Replacements in a minibinder for a WXG100 family protein

The target is a WXG100 family type VII secretion target from Bacillota, possibly one domain of the full protein.

Target sequence: MAQIQISSEDVMAYSKQVDAYANEIRTVFNEIESRMYYVESIWQSPASKHFMEEFQTLNPAMMSYLDTLARFSTYLHQTANLYQENEQCLMSHE

Starting design, a minibinder of 65 residues: MEEVIRELSEEGERLLAILKRNDRPAYEHLSKALRELRASGASDQETVFGFYLSVLRYFKEVAKQ

Computed backbone of the complex, before any changes:
């Protein structure tokens, strides 16, 4: 009988991929945010104000997405650890 | 200004490369958005800012899920 369709090792590997992705994309968005605020400080026109207003409205949702990715990675790590512990417990001998 | 627009364009290409490796649907959607902005005759500034707004709108929708 199939016990687990996904191994604890598969979940852990996926968790590491999600973590790496979250870190890479967070780094890029932090750099973009910094450059956008610099642009606001030196370019004040109707066009730049429009872009900055929409950016500021949307940016918190991006930060929430990045937080969600980080929490998902943590959840996957915890799940993999629990599966591994259960697997070891079931296989152990006295 | 032109230097900042160039830097933002380079960051946009880096973002697309990250998405191509990690989130294919996002890459397909956002690379299409970038191509459409370029085809529309938008200036470099309009293209870069329009692209980043498209990125933020996309991930706002993803965050609602």
């Amino acid at each position: 009988m199939a016990q687990i369709q996904i191994s604890s090792e598969d979940v852990m590997a996926y968790s590491k991929q999600v973590d790496a992705y979250a870190n890479e994309i967070r780094t890029v968005f932090n750099e973009i945010e910094s450059r956008m605020y610099y642009v606001e400080s030196i370019w004040q026109s109707p066009a730049s104000k429009h872009f900055m207003e929409e950016f500021q409205t949307l940016n918190p949702a991006m930060m929430s997405y990045l937080d969600t990715l980080a929490r998902f990675s943590t959840y996957l790590h915890q799940t993999a650890n629990l599966y591994q512990e259960n697997e070891q417990c079931l296989m152990s001998h006295e | 200004m032109e230097e900042v627009i160039r830097e933002l364009s380079e960051e946009g290409e880096r973002l697309l490369a990250i998405l191509k490796r990690n989130d294919r649907p996002a890459y397909e959607h956002l690379s299409k958005a970038l191509r459409e902005l370029r085809a529309s005759g938008a200036s470099d500034q309009e293209t870069v800012f329009g692209f980043y707004l498209s990125v933020l709108r996309y991930f706002k929708e993803v965050a609602k899920q």

The binder lays its first and third helices against a mostly helical site. On the first, V4, L8, L15 and I18 follow the target from V39 back to Y21, while E7, E11, R14 and R21 form salt bridges. On the third, F49, Y52, L53, L56 and F59 cover a largely nonpolar surface that includes target I32, M36, F51, F55, M62 and Y65.

All structures and changes in binding described here are computed, and none has been checked by measurement. Each trial is compared with the template, meaning the best design so far.

Is the R21H+L53V variant predicted to bind less or more avidly than the template? About equally avidly. Histidine at binder position 21 gives up the salt bridge to target E24, and the shorter valine at 53 keeps target E54 but loses F51. Binder F49 also picks up target V39. Neither lost contact appears essential, and the template stays.

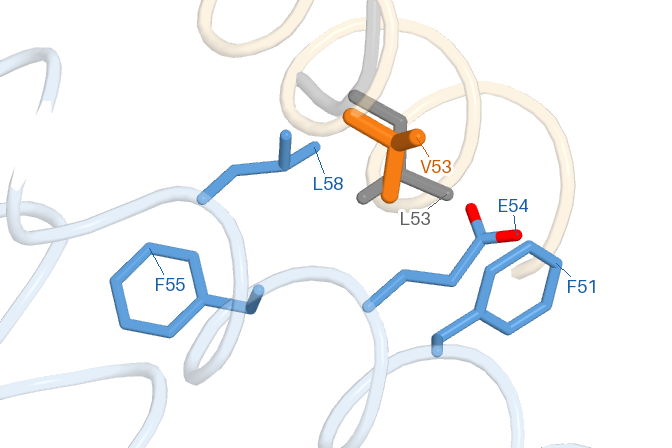
L53V beside target F51, E54, F55 and L58, with the old side chain gray, the new one orange and target residues blue. Dashes in these pictures mark polar contacts in a single prediction; the text follows the consensus of the predictions, so the two can differ.

If the binder carried V62L, would its predicted binding get stronger? No, it would stay about the same. Near the end of the third helix, valine and leucine both rest against target Y65, so the extra carbon seems to add little. The replacement is not kept.

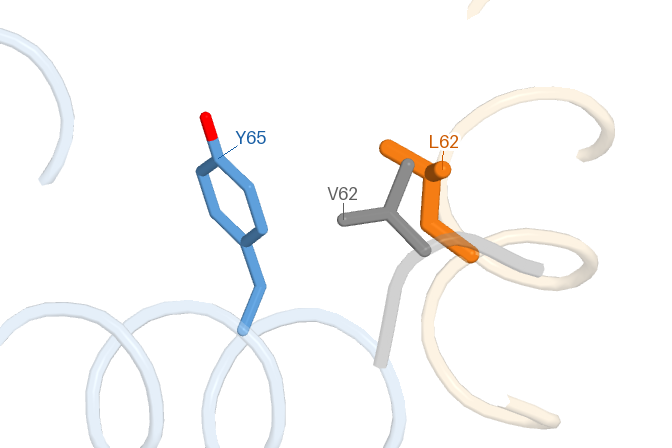
V62L beside target Y65.

Does L15R+L56F damage modelled binding? It does; binding suffers. In the template, L15 touches target I25 and F29, and L56 sits among target F55, L58 and M62. The variant cannot be placed reliably. A charge on a nonpolar patch or crowding by the ring could be responsible.

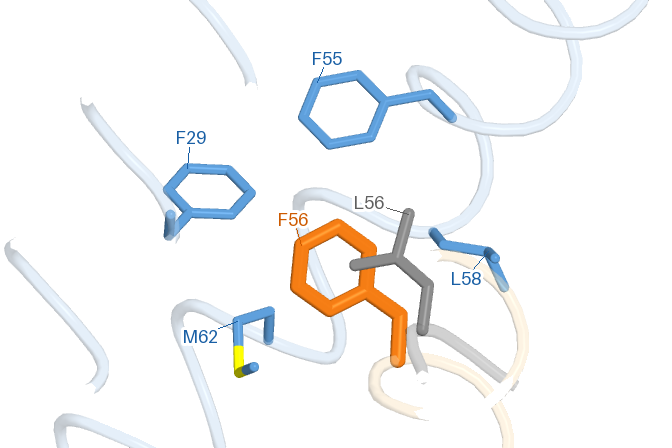
L56F among target F29, F55, L58 and M62.

Imagine a binder that differs from the template only by R14F: how would its predicted affinity compare? It would be roughly unchanged. This first-helix position trades a salt bridge with target E31 for nonpolar contact with target V28, while binder L15 and V55 lose target F29. Gains and losses may cancel, and the template stands.

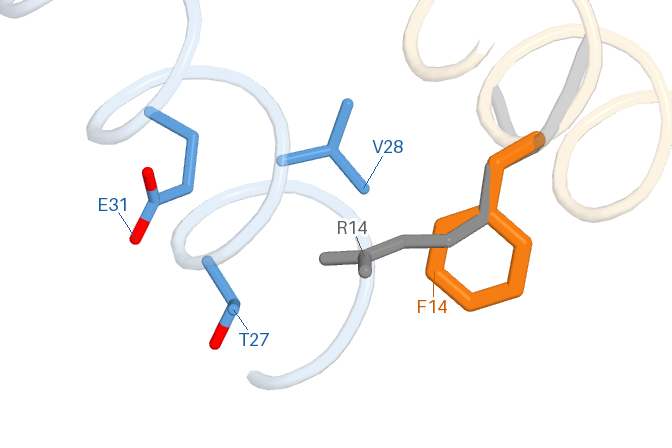
R14F near target T27, V28 and E31.

Is computed binding impaired by L53N+F59V? Yes, it is impaired. Binder L53 lies against target F51 and E54, and binder F59 against target M62 and Y65. Making one polar and the other smaller probably strips hydrophobic surface from the third helix, though there is no dependable structure to show it.

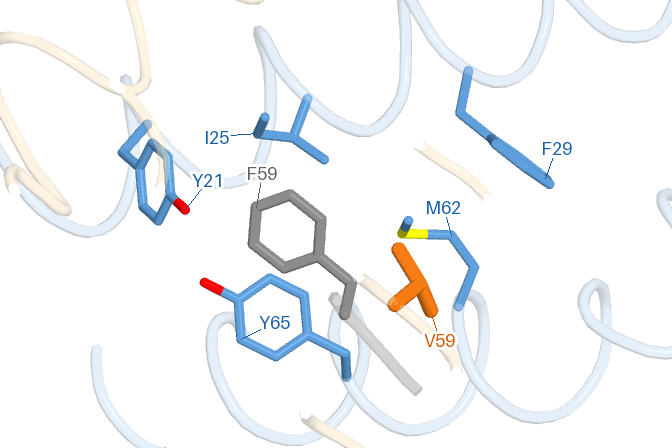
F59V with target Y21, I25, F29, M62 and Y65.

Should I expect R57L+V62P to leave binding intact, or change it? Expect a change for the worse. Leucine cannot reproduce the salt bridge from binder R57 to target E54, and proline may distort the helix where binder V62 meets target Y65. The variant's position is uncertain, so neither explanation is established.

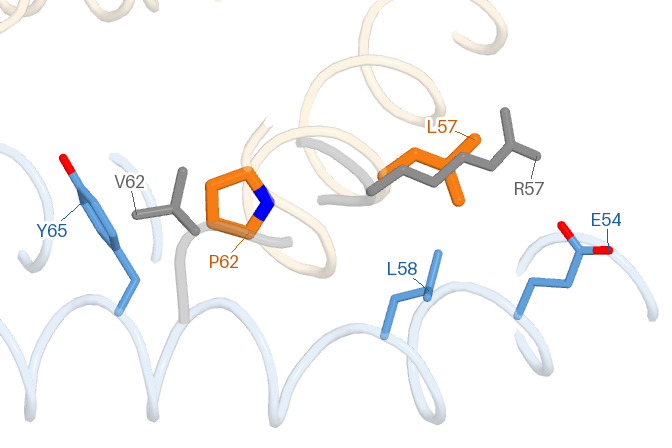
R57L+V62P with target E54, L58 and Y65.

Does the E11N+L15R variant bind less or more avidly than the template? Less avidly, by prediction, and with no clear placement. Binder E11 touches target E31 and I32 and pairs with target R35, a salt bridge that asparagine cannot make. Both variants carrying L15R have fared worse, which suggests arginine is unwelcome beside target I25, although it has not been isolated.

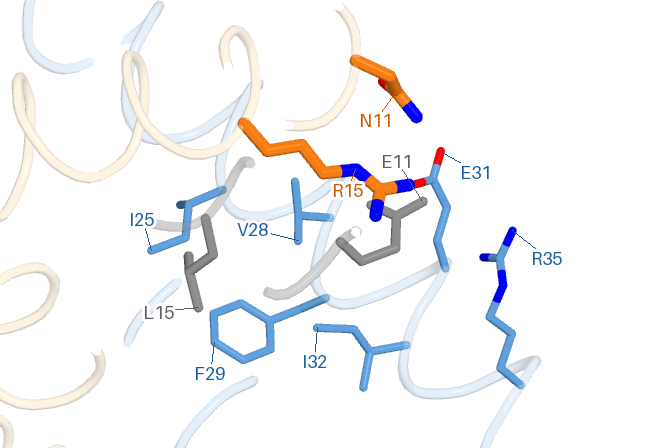
E11N+L15R laid onto the earlier design's pose, with target I25, F29, E31, I32 and R35.

Would L19V make modelled binding stronger? No, it would stay about the same. Binder L19, late in the first helix, leans on target Y21, whereas valine only grazes target Y21 and I25. Neighbouring binder I18 gains contact with target I25, perhaps compensating. The template keeps leucine.

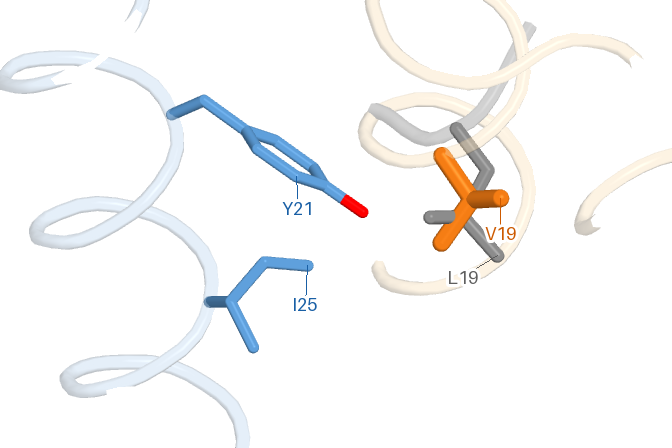
L19V beside target Y21 and I25.

Does I18D harm predicted binding? It does; binding suffers. Binder I18 lies against target Y21 and E24. Aspartate removes a nonpolar side chain and would bring a negative charge near that glutamate. Both effects are plausible, but the variant yields no trustworthy arrangement to inspect.

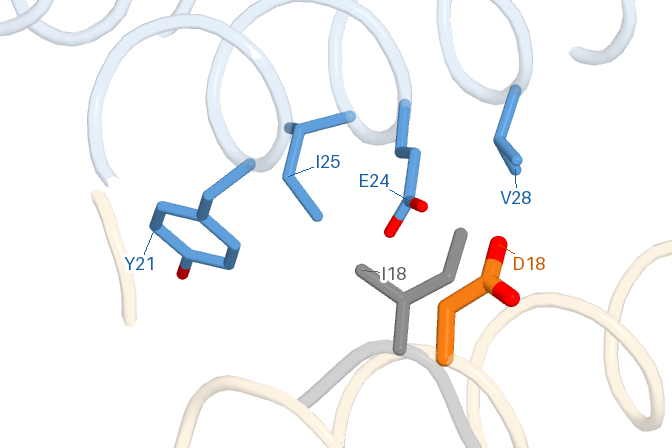
I18D with target Y21, E24, I25 and V28.

Suppose L8M were the only difference from the template: how would computed affinity compare? It would be comparable. Methionine keeps this first-helix position against target R35 and M36 but loses target I32, and a few other contacts shift. The site seems to accept either nonpolar chain, and leucine stays.

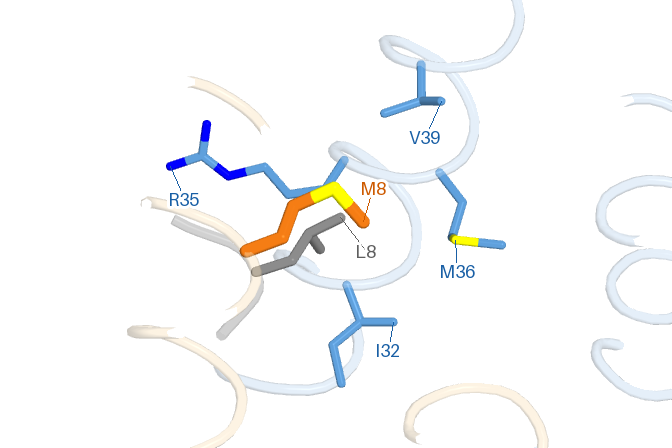
L8M among target I32, R35, M36 and V39.

Is predicted binding impaired by T47I+F59W? Not at all; it is greatly enhanced, and this variant becomes the template. Tryptophan keeps the contacts of binder F59 with target M62 and Y65, while binder position 47 has no lasting target contact before or after. Elsewhere on the third helix, F49 gains target V39, A63 takes over target A61 from K60, and L56 moves from target F55 to E54. The broader ring may cover the nonpolar surface better, and isoleucine may steady the helix, but their shares cannot be separated.

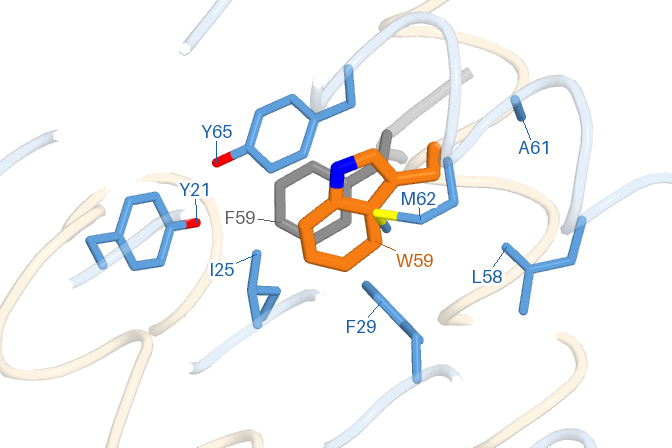
F59W with target Y21, I25, F29, L58, A61, M62 and Y65.

Should I expect L15F+L19F to preserve binding, or alter it? Expect it to become far worse. These first-helix leucines meet target I25 and Y21, respectively. Phenylalanine is also hydrophobic, so the bulk or shape of the two rings is the likelier problem, though no reliable complex emerges.

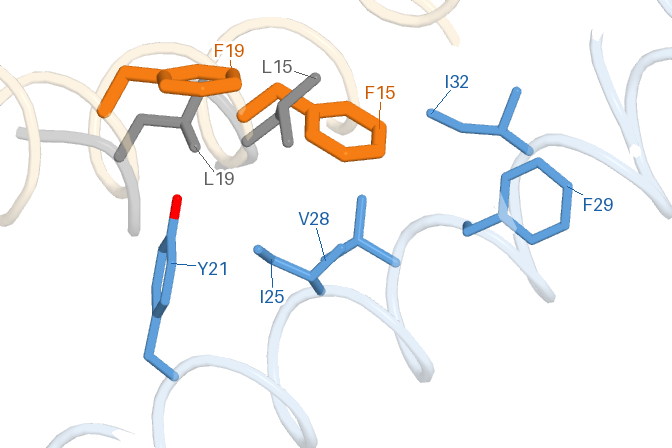
L15F+L19F with target Y21, I25, V28, F29 and I32.

Is the K60N variant expected to bind less or more avidly than the template? Far less avidly. Lysine on the third helix touches target T57, whereas asparagine touches target L58 and A61. Binder L56 loses target E54, but other contacts appear, so the contacts do not explain so large a drop. Asparagine's weak tendency to form helices may matter.

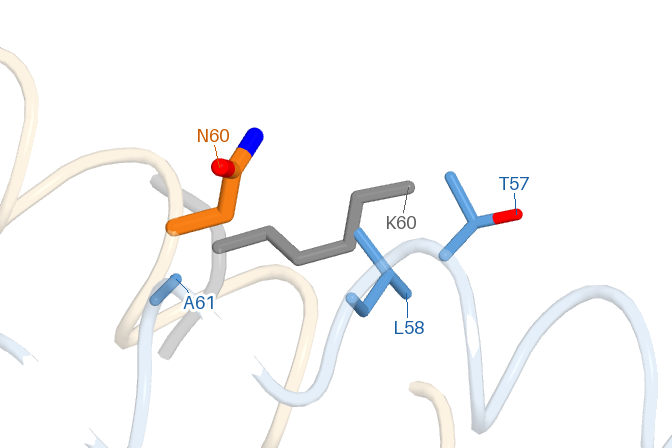
K60N near target T57, L58 and A61.

If the binder carried E11Q+Y52W, would computed binding strengthen? No, it would weaken sharply, leaving the binder's placement unresolved. Glutamine removes the charge that binder E11 holds near target E31, but also its salt bridge to target R35. Tryptophan may be too large where binder Y52 meets target I32 and M36. Either could contribute.

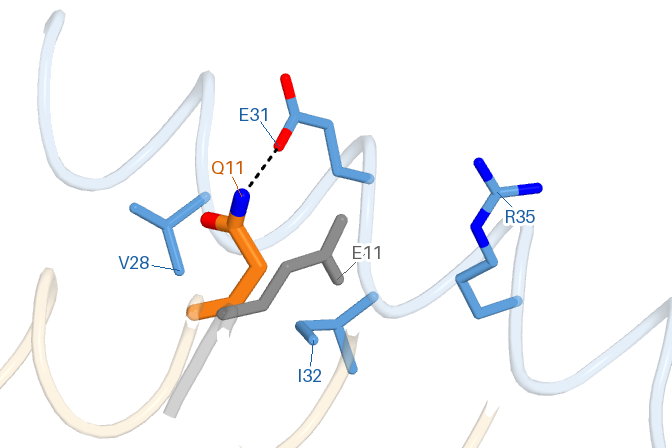
E11Q with target V28, E31, I32 and R35.

Does Y52D+R57K damage predicted binding? It does; binding suffers greatly. Aspartate would put a charge where the ring of binder Y52 covers target I32 and M36. Lysine could in principle preserve the pairing of binder R57 with target E54, so Y52D is the stronger suspect, but no firm structure is available to check this.

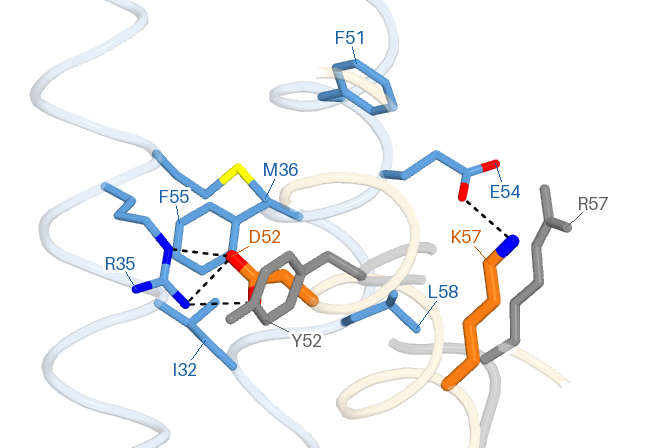
Y52D+R57K with target I32, M36, F51, E54 and F55.

Picture the template with only E11L+V62L added: how would its predicted affinity compare? It would be higher, and both replacements are carried forward. Binder L11 gives up the salt bridge to target R35, removes the like charge beside target E31, and lies against target V28, E31 and I32. Binder L62 settles on target Y65, which valine only brushes in the template. Since V62L alone makes little difference to the starting design, E11L may matter more, though the background has changed.

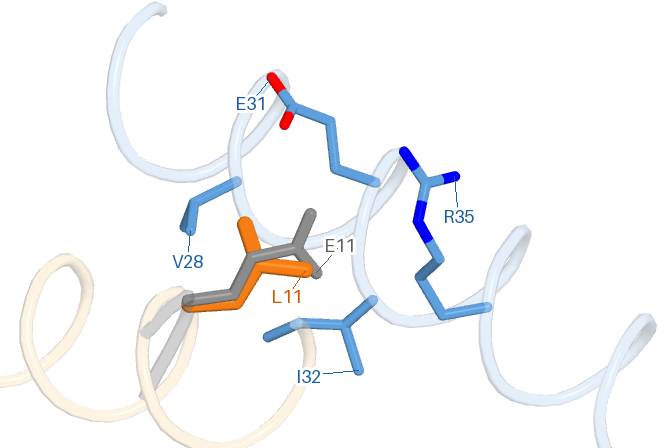
E11L with target V28, E31, I32 and R35.

Is modelled binding impaired by N22H+K60S? Yes, it is impaired. Histidine keeps the end of the first helix against target Y21, and serine, like lysine, only skims the target near A61. These contacts offer little explanation. Serine, like asparagine at binder position 60, favors helices less than lysine does, but N22H could also contribute.

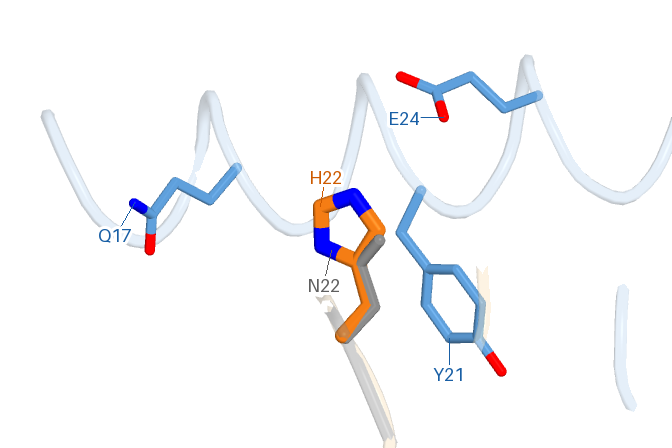
N22H near target Q17, Y21 and E24.

Should I expect L56A to leave binding intact, or change it? Expect a change for the better, and the replacement is kept. Leucine touches target E54 and L58, whereas alanine meets target F55. Alongside it, binder V55 gains target L58 and binder R57 rests against its salt-bridge partner, target E54. A small, helix-friendly side chain may let the third helix seat more closely.

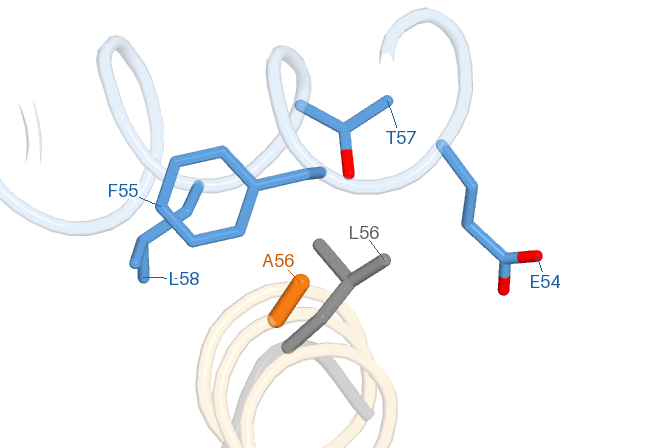
L56A with target E54, F55, T57 and L58.

The best design overall carries E11L+T47I+L56A+F59W+V62L and is predicted to bind far better than the starting design.

Final sequence: MEEVIRELSELGERLLAILKRNDRPAYEHLSKALRELRASGASDQEIVFGFYLSVARYWKELAKQ

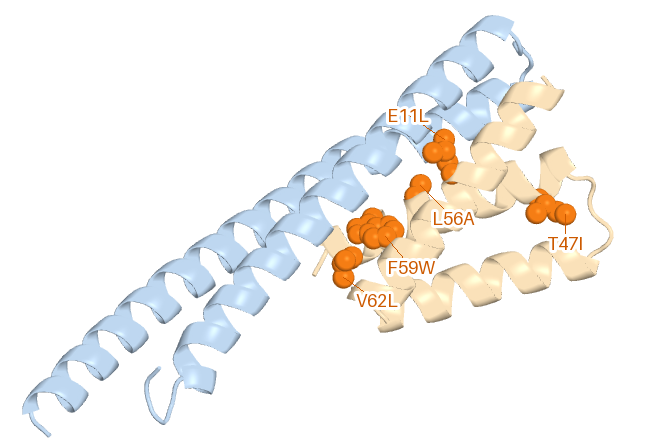
The whole final complex, with the target pale blue, the binder pale orange and the side chains that differ from the start as orange spheres.

The predictions favor a hydrophobic face spread over two binder helices. On the first, V4, L8, L11, L15 and I18 cover the target from Y21 to V39, and aliphatic side chains seem to suit this stretch. On the third, binder F49 and Y52 set aromatic rings against target M36 and F51, and binder W59 spans target I25, L58, M62 and Y65. That tryptophan is favored together with binder I47, which makes no steady target contact. Alanine is preferred to leucine at binder position 56, and binder L62 rests on target Y65.

Salt bridges from binder E7, R14, R21 and R57 reach target R35, E31, E24 and E54, respectively, although those from R14 and R21 appear dispensable in the starting design. The predictions favor keeping lysine at binder position 60, and argue most directly against asparagine there and aspartate at 18. With less certainty, because the replacements come in pairs, they also discourage arginine at 15, phenylalanines at 15 and 19, aspartate or tryptophan at 52, valine at 59 and proline at 62.